# Side-chain swaps in a minibinder against a quinolone resistance protein

The target was a quinolone resistance protein from Bacilli.

Target sequence: MKIEKPKIPEDLASANFQEIYYQEEPYLMNCIIANCTIDREKMDKIEFSKVIFKNVTFNEVSFRNIELTDVIFDNCDLSNVDFMGGSIHKVEFKSSKILGINLSEASLVNVSFNQCNLNLSSFGFASLKQVMFADCSLQNADFYQCKFKKVQYQRSDLNDVNFSQTSLKGIDISSTSFQSLSVSLEDLNGCEVSTEQAIGFARMLGLKIKE

Starting binder sequence: MKSLEIDYPGVGKGTVYLDGDIKLEKKNEKPSWFMSAIVELIRENEDELTEEEKEEIKDKFKELKKKLIKEFLK

All structures and outcomes below were computed predictions, and none was confirmed by experiment.

1. The first mutant changed the starting binder's serine 32 to leucine and serine 36 to glutamine. Ser32 had hydrogen-bonded to the target's Ser122 and Asn140, and Ser36 to its Asp142. The mutant was predicted to bind far worse and could not be placed reliably on the target. Larger side chains probably crowded this close polar fit, although neither swap could be blamed alone.

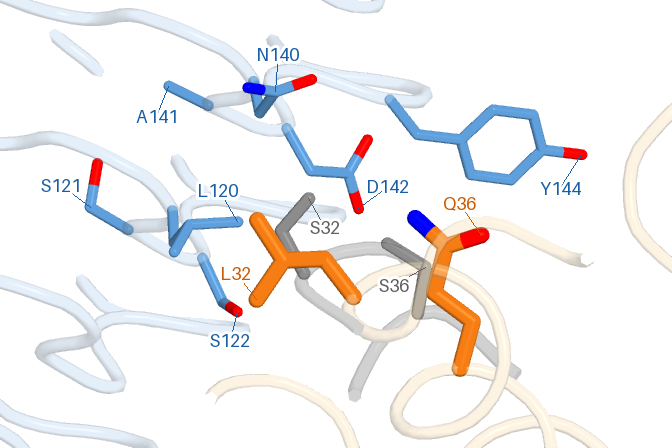
Serine 32 to leucine and serine 36 to glutamine, overlaid on the earlier pose, with old side chains gray, new ones orange and target residues, including Ser122, Asn140 and Asp142, blue. Each close-up shows one of several predicted models, with close polar atoms joined by dashes; the text counts only contacts that most of the models share.

2. With the starting design still the template, tryptophan 33 went to arginine and lysine 62 to methionine. Trp33 had rested against the target's Asp142, Asn162 and Ser182, and Lys62 against its Asp82. This mutant was more likely to bind, by the model, and became the template. Arg33 hydrogen-bonded to target Ser182, while Met62 touched target Asn102 as well as Asp82. Either new contact might have supplied the gain.

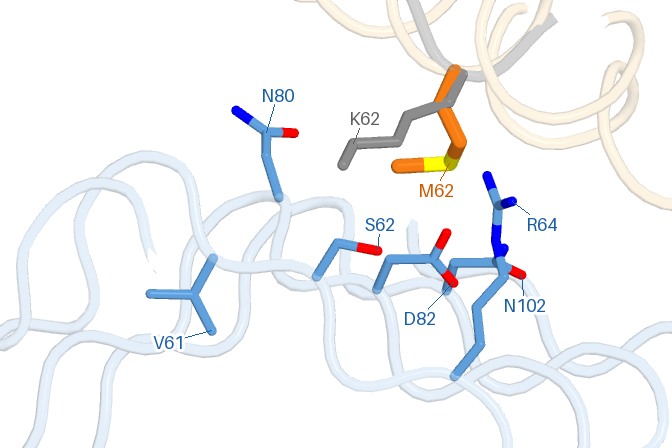
Lysine 62 to methionine, near target Asn80, Asp82 and Asn102.

3. Arginine 33, which met the target's Asn162 and Ser182, was swapped to tyrosine. Predicted binding was about the same, and Arg33 stayed. Tyr33 lay against target Asp142 and Asn162 without the bond to Ser182, suggesting that ring packing could stand in for that bond.

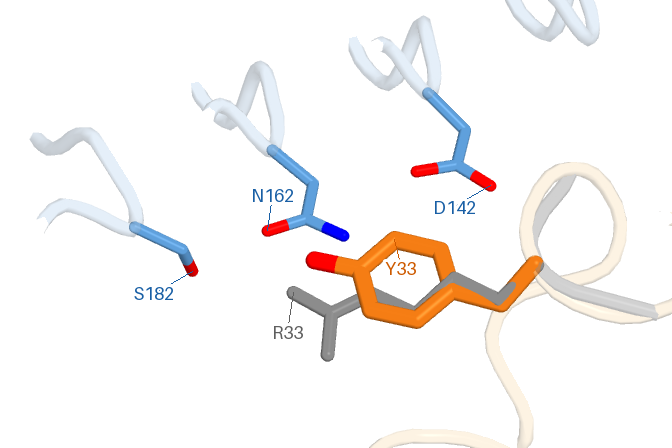
Arginine 33 to tyrosine, beside target Asp142, Asn162 and Ser182.

4. Arginine 43 was changed to methionine and lysine 58 to glycine. Arg43 had formed a salt bridge with target Glu105, and Lys58 had lain along target Arg64 and Met84. The model made this mutant far less likely to bind. Met43 touched Glu105 without pairing charges, Gly58 offered only a backbone hydrogen bond to Arg64, and the binder's Glu55 traded Arg64 for target Lys42. Glycine may have both removed packing and loosened the second helix, but its effect was not isolated.

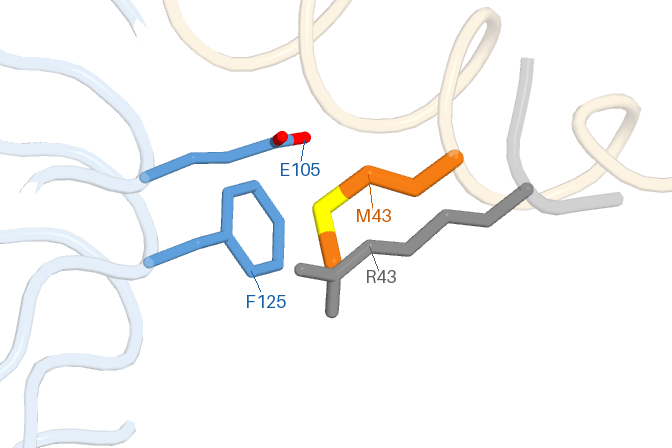
Arginine 43 to methionine, with target Glu105 and Phe125.

5. Valine 39, seated against the target's Glu105 and Phe125, was swapped to lysine. Predicted binding was far worse, and no dependable arrangement of the complex emerged. Despite the nearby acid, a long, charged side chain apparently fitted poorly where a compact, nonpolar one had been.

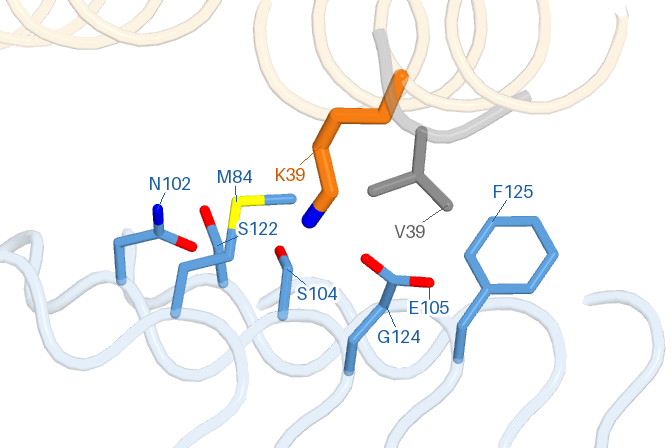
Valine 39 to lysine, overlaid on the earlier pose near target Glu105 and Phe125.

6. This mutant combined arginine 33 to lysine with lysine 65 to histidine. Arg33 had hydrogen-bonded to target Ser182, and Lys65 to target Ser122 and the Gly100 backbone. It was predicted to bind worse. Lys33 kept only its contact with target Asn162, and His65 scarcely reached the old partners. Histidine's shorter reach was the likelier cause, since Tyr33 had given up the Ser182 bond without apparent cost.

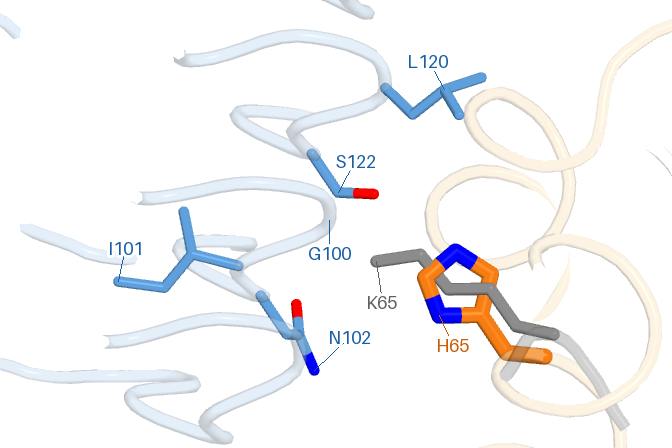
Lysine 65 to histidine, near target Gly100 and Ser122.

7. Serine 32, which contacted the target's Leu120, Ser122 and Asn140, was changed to histidine. By the model, binding became less likely. His32 leaned on Leu120 and Asn140, but the hydrogen bonds were gone. As with leucine earlier, added bulk may have kept the first helix from settling closely.

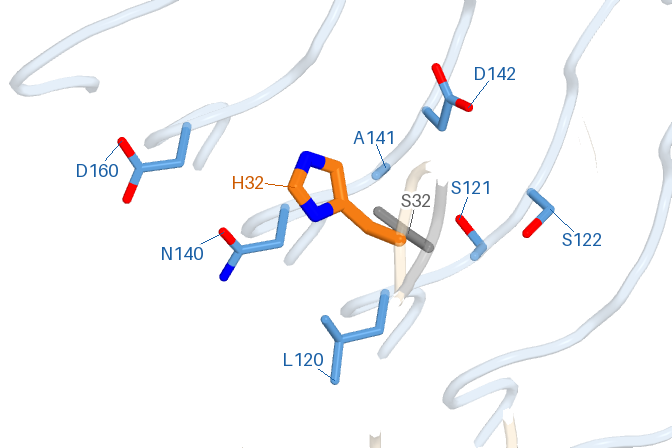
Serine 32 to histidine, among target Leu120, Ser122 and Asn140.

8. Methionine 35 went to valine and leucine 73 to proline. Met35 had touched the target's Asn102 and Ser122, and Leu73 its Leu99 and Leu120. The pair was predicted to bind worse. Val35 reached only Ser122, and Pro73 held no lasting contact. Lost packing at either site, or proline's tendency to disrupt helices, could have been responsible.

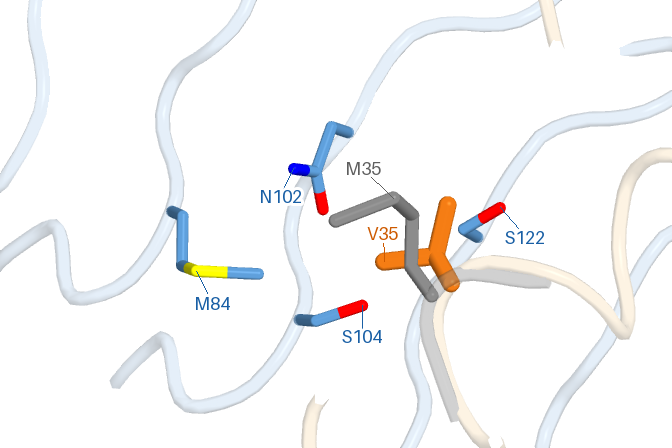
Methionine 35 to valine, with target Asn102 and Ser122.

9. Arginine 43, which paired with target Glu105 and lay against target Phe125, was swapped to leucine. The mutant was about as likely to bind, by the model, and the template kept Arg43. Leu43 merely grazed Phe125, so the salt bridge seemed dispensable. That shifted suspicion in the fourth mutant toward Gly58.

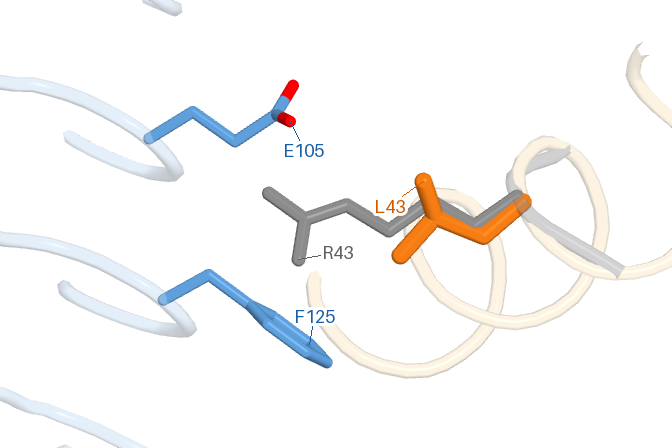
Arginine 43 to leucine, beside target Glu105 and Phe125.

10. Tyrosine 8 was changed to histidine and phenylalanine 34 to leucine. Tyr8, on the first strand, had touched target Tyr144, whereas Phe34, on the first helix, had no consistent target partner. The mutant was predicted to bind better and became the template. His8 only brushed Tyr144 and Leu34 gained no steady partner, so the contacts did not explain the improvement.

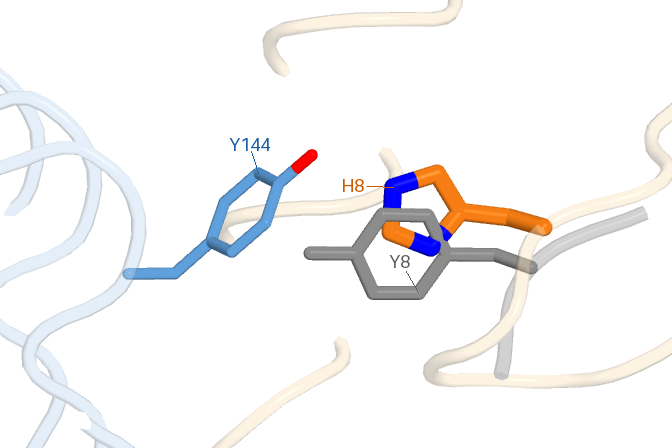
Tyrosine 8 to histidine, near target Tyr144.

11. Arginine 33 went to histidine and serine 36 to phenylalanine. Arg33 had hydrogen-bonded to target Ser182, and Ser36 to target Asp142. Binding was far less likely, by the model. Those bonds vanished as Phe36 pressed against the target's Phe125, Asp142 and Tyr144, and the binder's Glu40 lost its hold on Tyr144. The bulky ring plausibly displaced polar contacts, though His33 may have contributed.

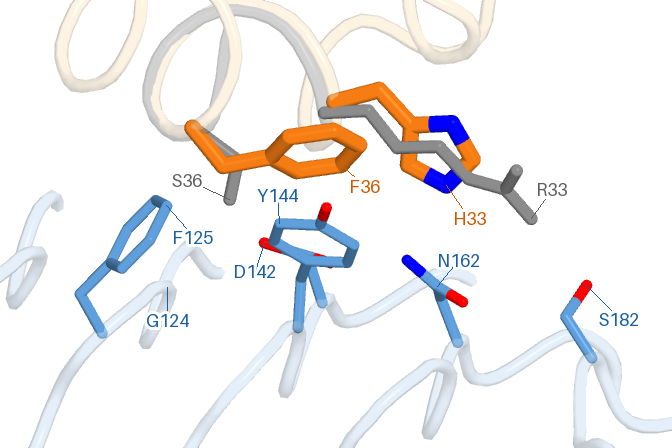
Serine 36 to phenylalanine and arginine 33 to histidine, with target Phe125, Asp142, Tyr144 and Asn162.

12. Lysine 58 was swapped to aspartate and aspartate 59 to glycine. Lys58 had rested on the target's Arg64 and Met84, while Asp59 formed salt bridges with its Lys42 and Arg64. This mutant was predicted to bind far worse. Asp58 paired with Arg64, but Gly59 made no stable contact and the binder's Glu55 lost its own bridge to Arg64. A relocated acid apparently could not replace the original charge network, and glycine may again have weakened the helix.

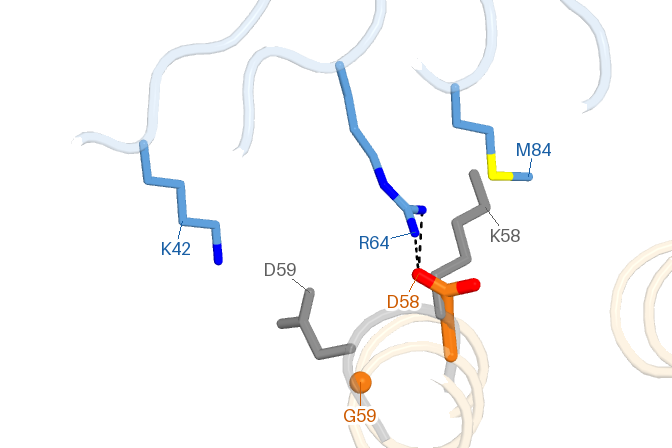
Lysine 58 to aspartate and aspartate 59 to glycine, near target Lys42, Arg64 and Met84.

13. Glutamate 40 was changed to tyrosine and lysine 58 to histidine. Glu40 had touched target Phe125 and hydrogen-bonded to target Tyr144, and Lys58 had met target Arg64 and Met84. The model judged the mutant less likely to bind. His58 preserved the packing and added a hydrogen bond to target Asp82, but Tyr40 only skimmed Phe125. Losing the Tyr144 contact seemed the more probable cost.

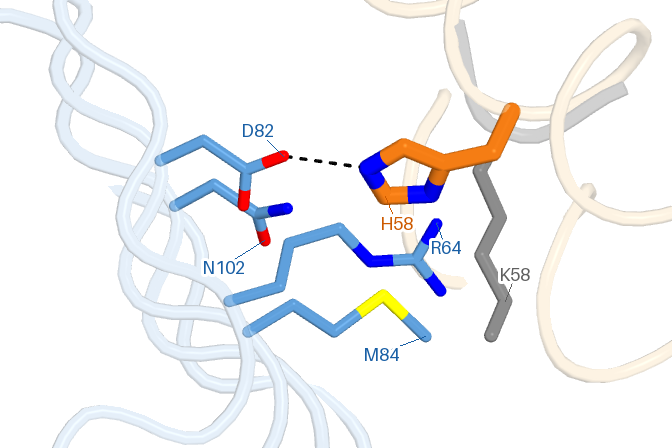
Lysine 58 to histidine, among target Arg64, Asp82 and Met84.

14. Isoleucine 38, a first-helix residue with no persistent target contact, was swapped to alanine. The mutant was predicted to bind better and became the template. Ala38 also stayed off the interface. Elsewhere, the binder's Met62 moved from target Asp82 to Asn80, and its Glu63 approached the like-charged target Glu60. The smaller residue may have let the helices resettle, but these contacts offered no clear explanation.

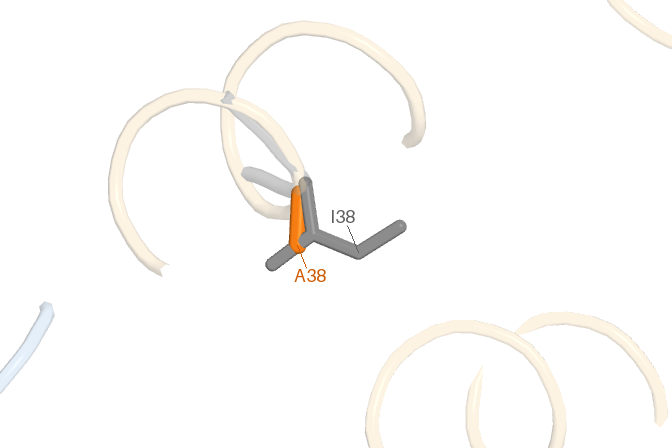
Isoleucine 38 to alanine, with no target residue near enough to show.

15. Serine 36 went to phenylalanine and valine 39 to arginine. Ser36 had contacted the target's Asp142 and Tyr144, and Val39 its Glu105 and Phe125. Predicted binding was far worse. Arg39 gained a salt bridge to Glu105, but Phe36 lacked the Asp142 hydrogen bond, and the binder's His8, Met35 and Glu40 each lost packing. Crowding was the likely reason, consistent with every earlier enlargement at these positions.

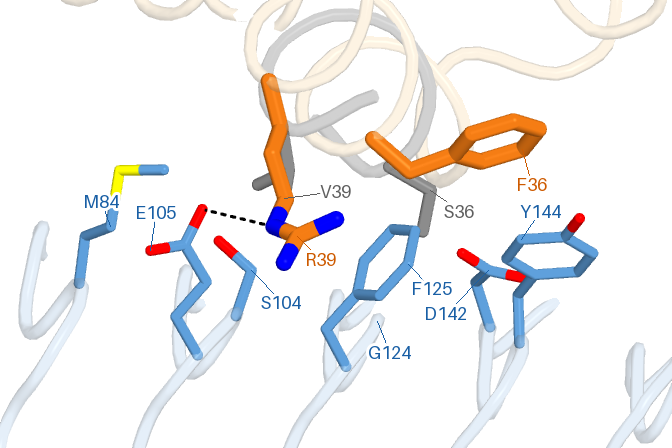
Serine 36 to phenylalanine and valine 39 to arginine, with target Glu105, Phe125, Asp142 and Tyr144.

The best design was the fourteenth mutant, predicted to bind far better than the start and with a confidently modelled interface. It carried tyrosine 8 to histidine, tryptophan 33 to arginine, phenylalanine 34 to leucine, isoleucine 38 to alanine and lysine 62 to methionine.

Final binder sequence: MKSLEIDHPGVGKGTVYLDGDIKLEKKNEKPSRLMSAAVELIRENEDELTEEEKEEIKDKFMELKKKLIKEFLK

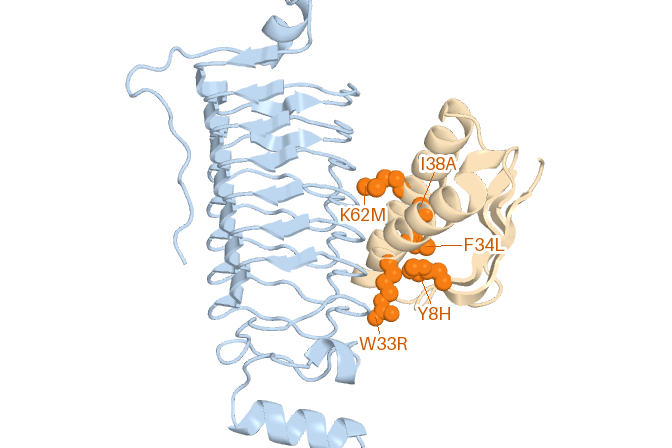
The final complex, with the target pale blue, the binder pale orange and side chains that differ from the start as orange spheres.

On the binder's first helix, the predictions favored small residues: hydrogen-bonding serines at 32 and 36, facing target Ser122, Asn140 and Asp142, and a compact valine at 39, against target Glu105 and Phe125. Binder position 33 accepted arginine or tyrosine, and 43 arginine or leucine. Away from the interface, alanine was preferred to isoleucine at 38.

Evidence elsewhere came from paired swaps and was less certain. It favored keeping the binder's Met35 and Leu73 for packing, Glu40 for target Tyr144, and an acid at 59 for target Lys42 and Arg64. Long side chains also seemed to suit the second helix, with Lys58 and Met62 providing packing and Lys65 reaching target Gly100 and Ser122. The predictions argued against bulk at binder positions 32, 36 and 39, against glycine or proline in the second helix, and against trading a close fit for a new salt bridge.